# Designing a minibinder for an OsmC family protein

The target is an OsmC family protein from Bacteroidota.

Target sequence: MTTEIIYQGELRCKATHERSKTVIATDAPVDNKGKGAAFSPSDLLAVALGTCIITTIGIKTDDWASESSFEGTRIEVTKTMSQDPRRVGQLDVDIYPPAGIQLDDKQRQIAENIAHTCPVAKSLHSDLKQNITFHW

Starting minibinder: SNNSYSKEEVREVVRRIERAIAELERALRAGAKNEARIRHLLTILRRLREHLLRVLRDGAEPQRARYLLRRGRKAVEAARKVLAQ

Backbone model:
Amino acid sequence: MTTEIIYQGELRCKATHERSKTVIATDAPVDNKGKGAAFSPSDLLAVALGTCIITTIGIKTDDWASESSFEGTRIEVTKTMSQDPRRVGQLDVDIYPPAGIQLDDKQRQIAENIAHTCPVAKSLHSDLKQNITFHW
Amino acid sequence: SNNSYSKEEVREVVRRIERAIAELERALRAGAKNEARIRHLLTILRRLREHLLRVLRDGAEPQRARYLLRRGRKAVEAARKVLAQ
Repeated sequence: MTTEIIYQGELRCKATHERSKTVIATDAPVDNKGKGAAFSPSDLLAVALGTCIITTIGIKTDDWASESSFEGTRIEVTKTMSQDPRRVGQLDVDIYPPAGIQLDDKQRQIAENIAHTCPVAKSLHSDLKQNITFHW
Repeated sequence: SNNSYSKEEVREVVRRIERAIAELERALRAGAKNEARIRHLLTILRRLREHLLRVLRDGAEPQRARYLLRRGRKAVEAARKVLAQ
């Protein structure tokens, strides 16, 4: 078992990661009868994509020089819903590497390729548009 | 890969990191031209210091401690290169 989910009523869930016992709370979004007091279930898709991209970059570039580290990268993910059926239609991922990161053109290309091929990116439905932009 | 580490080895790397941080901070106060590069290395060094201090306080799996030591030494060397221009 990877995670246990308890529905707590009032459109709220508690998800416990079995191995670490780390907890995530969810709530329905305001535009779908929730209070917006936590991540919605579909917001977790945005979180999964953003974190998977930067984690995969960290793993694959671990042997790069210290000045080429992506530590301190900021990521903004914007979720856009589609209709018929209601679903996540688009995730816009804006990646801001730290000021002063030292990368050549090949290293930048490697990072961009990883972003499009990370495990979460490969697992999302093909109709979900992924728009991934590095702000070098 | 090594399967052990000593607390004295960790303390030595922490001291080198602290010296590198102080030197980079002095360079910023003196108006160094490569400010963004120095600030990026400071971010890395400060995070490594935090992690290595936790190794001293709480212990760590040997493989993780060895990894942090390698990253610490590498970051200290990068700081020396930036300061040398």

Nothing here is measured experimentally; all structures and effects on binding are computational predictions.

## Design 1: I44V

I44V ranks worse than the starting design, which remains the template. The binder's Ile44, on helix 2, rests against Ser69 in a target loop. Valine is one carbon shorter and may not reach as well, although the variant cannot be placed reliably enough to tell.

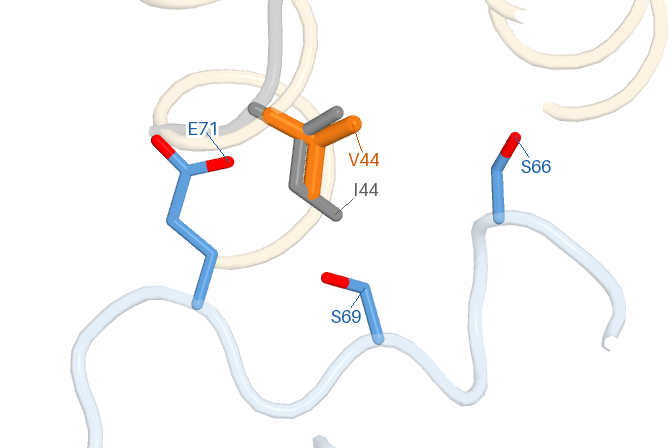
I44V near target Ser66, Ser69 and Glu71, with the old side chain gray, the new one orange and target residues blue. In every panel, a dashed line is a polar contact in that particular model; the text counts only contacts that most of the models share.

## Design 2: L41Y and R71L

Together, L41Y and R71L underperform in silico. In the template, Leu41 on helix 2 lies against target Ser66 and Glu67, while Arg71 on helix 3 hydrogen-bonds to the backbone of target Asp62. Tyrosine adds bulk and leucine has no side-chain donor, so either could be responsible; the binding mode is uncertain.

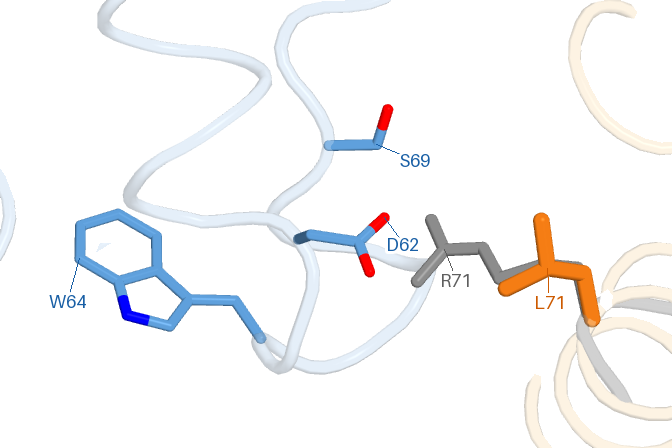
R71L overlaid on the template's pose, with target Asp62, Trp64 and Ser69.

## Design 3: H40T

With H40T, predicted binding is weaker. The binder's His40, on helix 2, contacts target Glu67, Pro98, Gly100 and Ile101 and hydrogen-bonds to the Ser69 backbone, bridging two stretches of loop. No dependable pose emerges, but threonine is probably too short to span them.

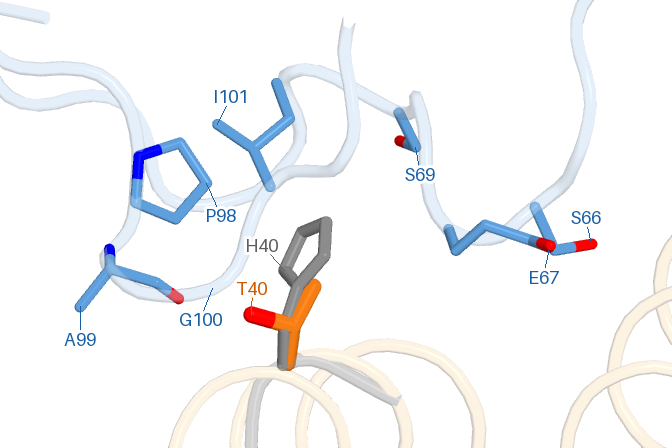
H40T overlaid on the template's pose, with target Ser66, Glu67, Ser69 and Pro98 through Ile101.

## Design 4: A75L

The A75L design ranks worse. Ala75, on binder helix 3, only grazes target Ser66. Leucine may crowd that loop, though its position in the complex is too uncertain to establish a clash.

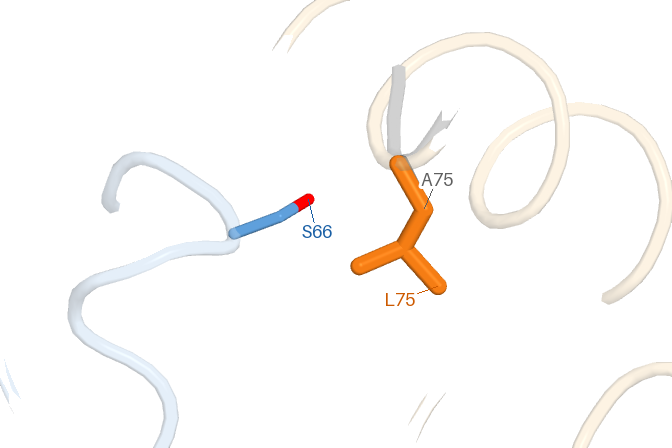
A75L beside target Ser66.

## Design 5: R71K

R71K outperforms the template in silico and takes its place. Like arginine, the binder's Lys71 hydrogen-bonds to the backbone of target Asp62, and it adds a salt bridge to that residue. The charge is unchanged, so the gain plausibly comes from a shorter side chain fitting better beside the aspartate.

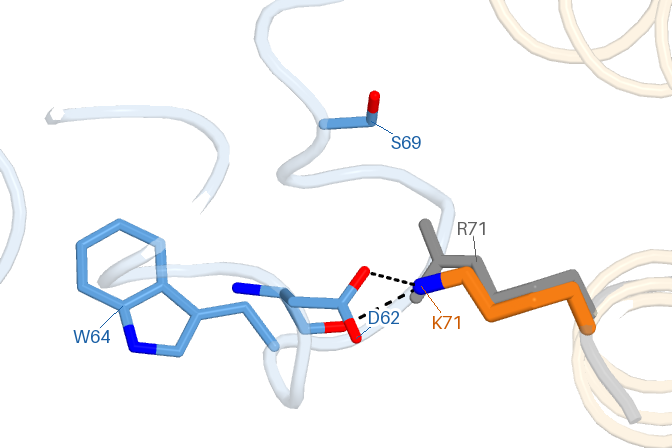
R71K with target Asp62, Trp64 and Ser69.

## Design 6: R47E

Predicted binding is much weaker with R47E. Arg47, on binder helix 2, lies against target Glu71 and forms a salt bridge with it. The variant has no reliable placement, but exchanging that attraction for two neighboring negative charges is a likely cause.

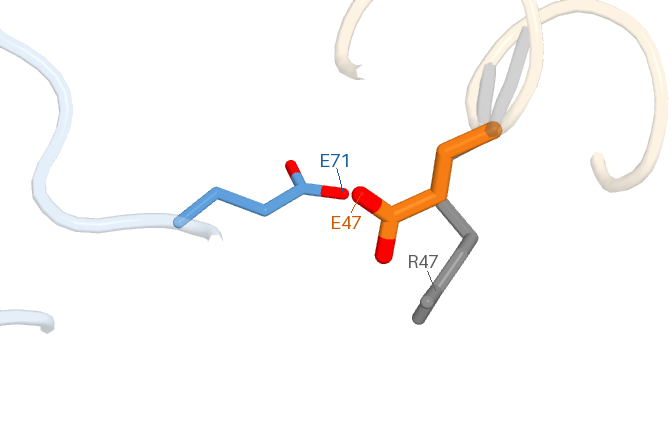
R47E overlaid on the template's pose, with target Glu71.

## Design 7: R47F and A78S

The combination of R47F and A78S ranks far worse. Phenylalanine cannot replace the binder's salt bridge to target Glu71, while serine adds a hydroxyl on helix 3 where Ala78 just brushes target Ser66 and Glu67. I suspect the loss of Glu71's partner, but the pose is unresolved and the two effects cannot be separated.

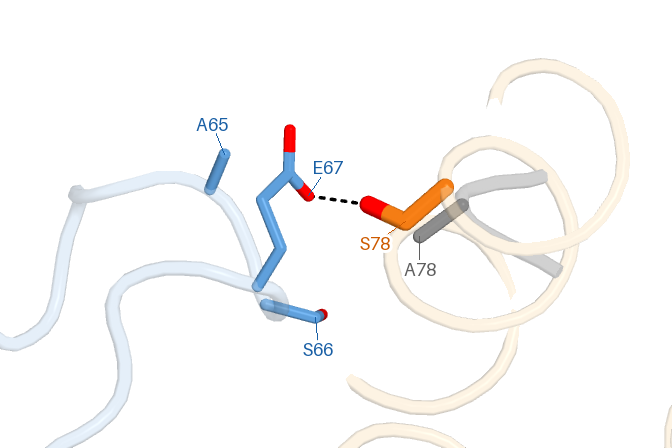
A78S with target Ala65, Ser66 and Glu67.

## Design 8: H40F and L41F

H40F with L41F underperforms by a wide margin in silico. Phenylalanine keeps a ring at binder position 40 but cannot hydrogen-bond to the target's Ser69 backbone. At 41, it puts a larger, stiffer group where leucine meets target Ser66 and Glu67. Either might disrupt the fit, and the model settles on no convincing complex.

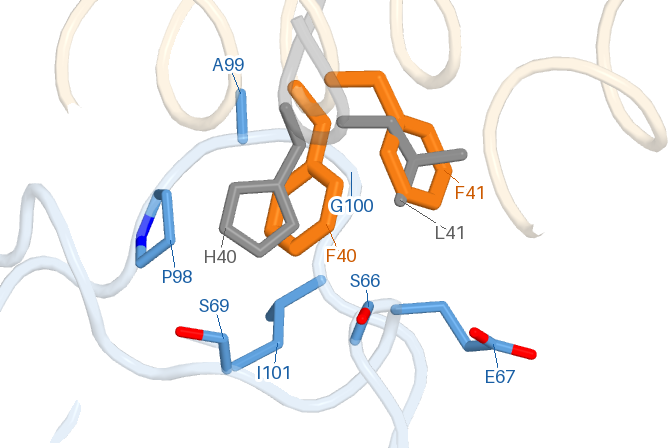
H40F and L41F with target Ser66, Glu67, Ser69 and Pro98 through Ile101.

## Design 9: H40R

H40R gives weaker predicted binding. Arginine keeps histidine's contacts and adds a hydrogen bond to the target's Glu71 backbone. Elsewhere, binder Arg37 gains contact with target Glu67, and binder Arg70 forms a salt bridge with Asp62.

However, the binder's Leu41 loses Ser66, Arg47 no longer nestles against Glu71, and Tyr67 on helix 3 loses its hydrogen bond to Asp62. The longer side chain seems to be accommodated at the expense of the surrounding fit.

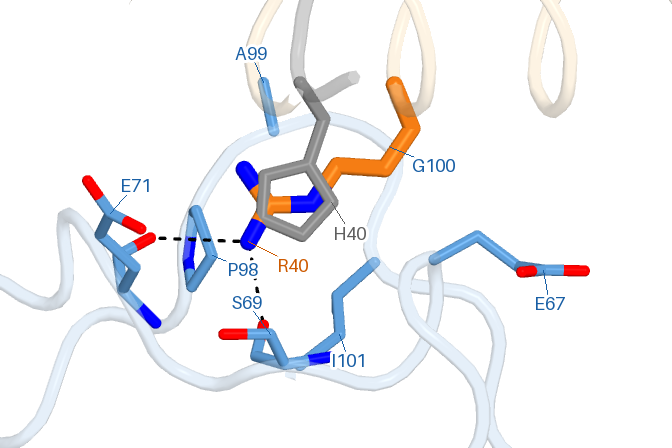
H40R with target Glu67, Ser69, Glu71 and Pro98 through Ile101.

## Design 10: R37Q

R37Q ranks about level with the template, which is kept. Arg37, on binder helix 2, touches target Gly100 and Gln102; glutamine retains only Gln102, while binder Arg70 picks up a salt bridge to Asp62. Positive charge appears dispensable at position 37.

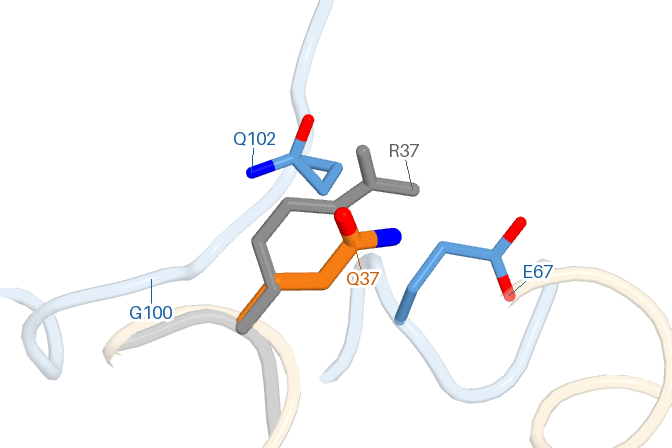
R37Q with target Glu67, Gly100 and Gln102.

## Design 11: K74L and A78T

Predicted binding is essentially unchanged by K74L and A78T, so neither is carried forward. Lys74, on binder helix 3, hydrogen-bonds to the backbones of target Asp63 and Trp64, whereas leucine merely skims Ser66. Threonine at 78 makes firmer contact with target Glu67 than alanine does. Binder Arg37 also gains a salt bridge to Glu67, while Leu41 loses Ser66. These gains and losses may simply cancel.

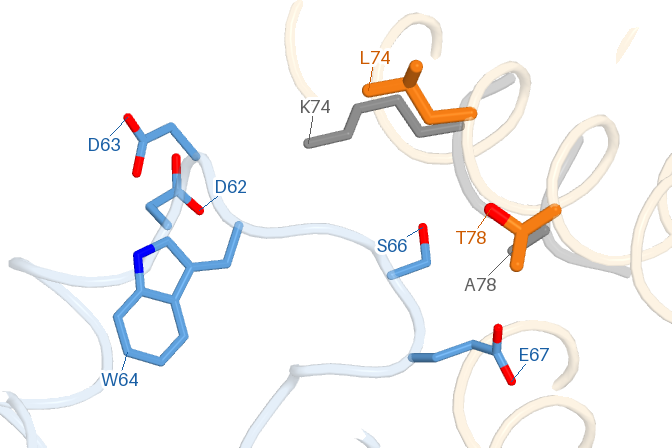
K74L and A78T with target Asp62, Asp63, Trp64, Ser66 and Glu67.

## Design 12: K71H

K71H performs about as well as the template in silico, and lysine stays. Histidine sits against target Asp62 and hydrogen-bonds to it, replacing lysine's backbone bond and salt bridge. Binder Arg70 now supplies a salt bridge to Asp62, and Lys74 shifts a backbone bond from Asp63 to Asp62. On helix 2, Ile44 gains target Glu71 and His40 loses Ile101. Position 71 apparently need not provide the salt bridge itself, perhaps because its neighbor can.

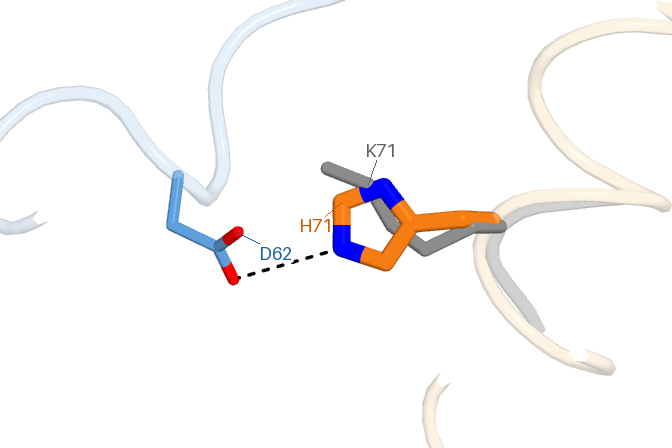
K71H beside target Asp62.

## Design 13: R37L

R37L ranks better and becomes the template. The binder's leucine keeps arginine's contact with target Gln102 and exchanges Gly100 for Glu67. Since glutamine here makes little difference, removing the charge is unlikely to be the whole explanation. A compact hydrophobic group may sit better against the aliphatic portions of those two target side chains.

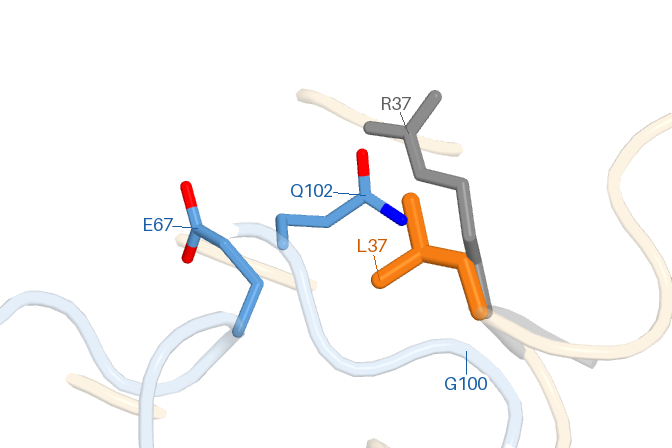
R37L with target Glu67, Gly100 and Gln102.

## Design 14: I44V

On this template, I44V ranks far worse. Binder Ile44 now lies against target Glu71, and valine makes only glancing contact with Ser66, Ser69 and Glu71. Farther along helix 2, Ala36 loses its contact with target Ala99. Valine has now fallen short in two backgrounds, suggesting that isoleucine's extra reach helps seat the helix.

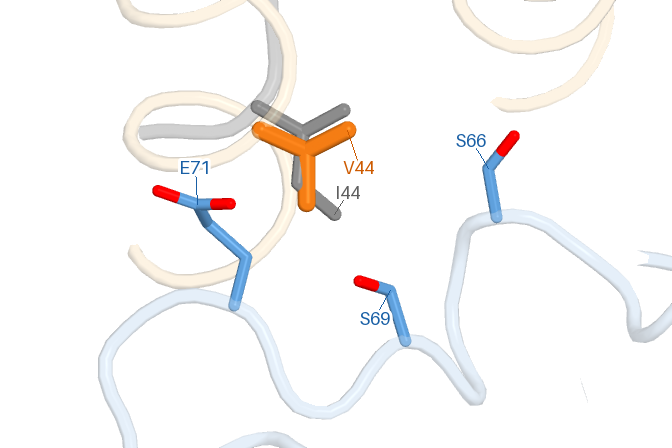
I44V with target Ser66, Ser69 and Glu71.

## Design 15: L37E and K74H

Combining L37E and K74H makes predicted binding much weaker. Glutamate introduces a negative charge where the binder's leucine meets target Glu67 and Gln102, and histidine may not reach the Asp63 and Trp64 backbones as lysine does. Design 11 tolerates losing those bonds, which makes repulsion at 37 the likelier culprit, but neither mutation is isolated and the pose is unreliable.

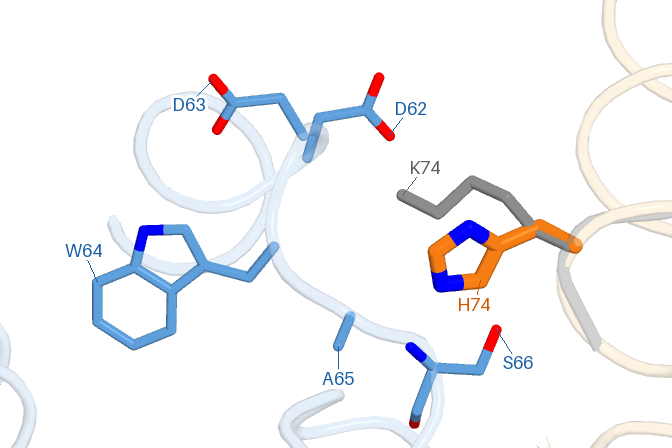
K74H overlaid on the template's pose, with target Asp62 through Ser66.

## Design 16: L41H and Y67R

In silico, L41H plus Y67R falls far below the template. Histidine puts a polar ring where the binder's Leu41 meets target Ser66 and Glu67. Arginine replaces binder Tyr67, which both leans on target Asp62 and hydrogen-bonds to it. A positive charge might suit Asp62 yet be a poor substitute for tyrosine's shape. Without a trustworthy complex, the cause remains open.

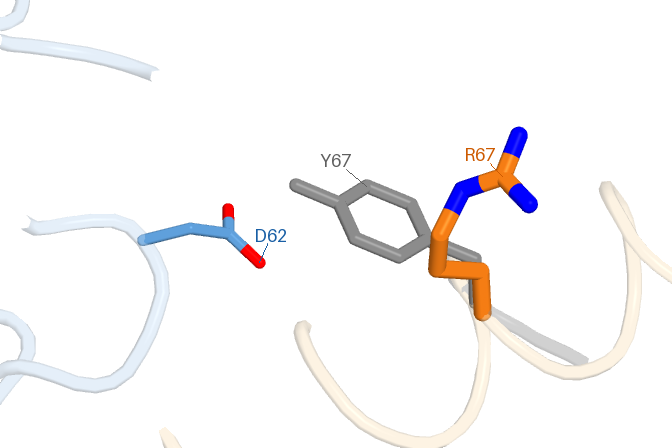
Y67R overlaid on the template's pose, with target Asp62.

## Design 17: R47N and L48R

R47N and L48R together outperform the template in silico, and both are kept. Binder Asn47 hydrogen-bonds to target Glu71, while Arg48 takes over the salt bridge from a helix 2 position where leucine had no consistent target contact. Binder Lys74 also gains contact with target Ala65, although Leu37 loses Glu67 and the Ala75 backbone loses a hydrogen bond to Ser66.

Unlike designs 6 and 7, this pair leaves Glu71 with a positive partner and adds a neutral donor. That probably explains the improvement, though neither mutation can be credited alone.

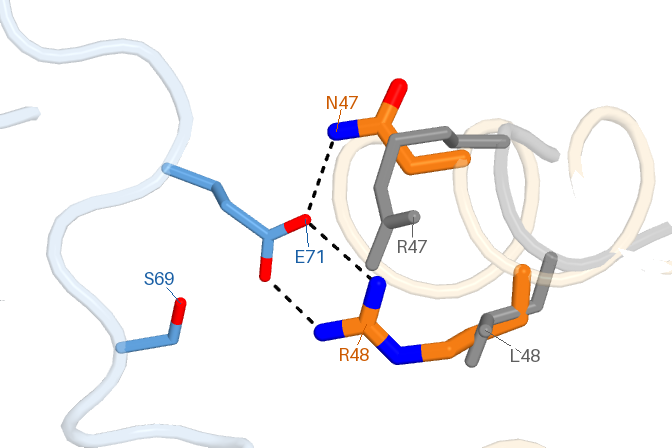
R47N and L48R with target Ser69 and Glu71.

## The final design

Design 17 is the best overall, carrying R37L, R47N, L48R and R71K. It ranks far better than the starting design, and its interface is predicted with confidence.

Final sequence: SNNSYSKEEVREVVRRIERAIAELERALRAGAKNEALIRHLLTILRNRREHLLRVLRDGAEPQRARYLLRKGRKAVEAARKVLAQ

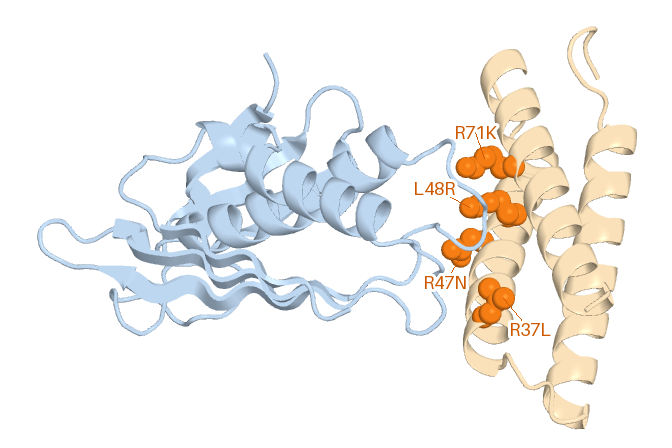
The final complex, with the target pale blue, the binder pale orange and side chains that differ from the start as orange spheres.

## What this target wants from a binder

The predictions favor two helices laid against the target's acidic loop surface. On binder helix 2, they favor His40 to bridge the loops and bond to the Ser69 backbone, with hydrophobic support from Leu37 at Gln102, Leu41 at Ser66 and Glu67, and Ile44 at Glu71. Target Glu71 is best served by a positive charge and a neutral donor, here Arg48 and Asn47.

On binder helix 3, they favor hydrogen-bond donors around target Asp62: Tyr67, and lysine or histidine at 71. Lys74 bonds to the Asp63 and Trp64 backbones, although leucine is tolerated there alongside Thr78.

The predictions argue against valine at 44, threonine or arginine at 40, leucine at 75, and glutamate at 47, facing target Glu71. Glutamate at 37 and rings at 41 also look unfavorable, but that evidence comes only from paired mutations.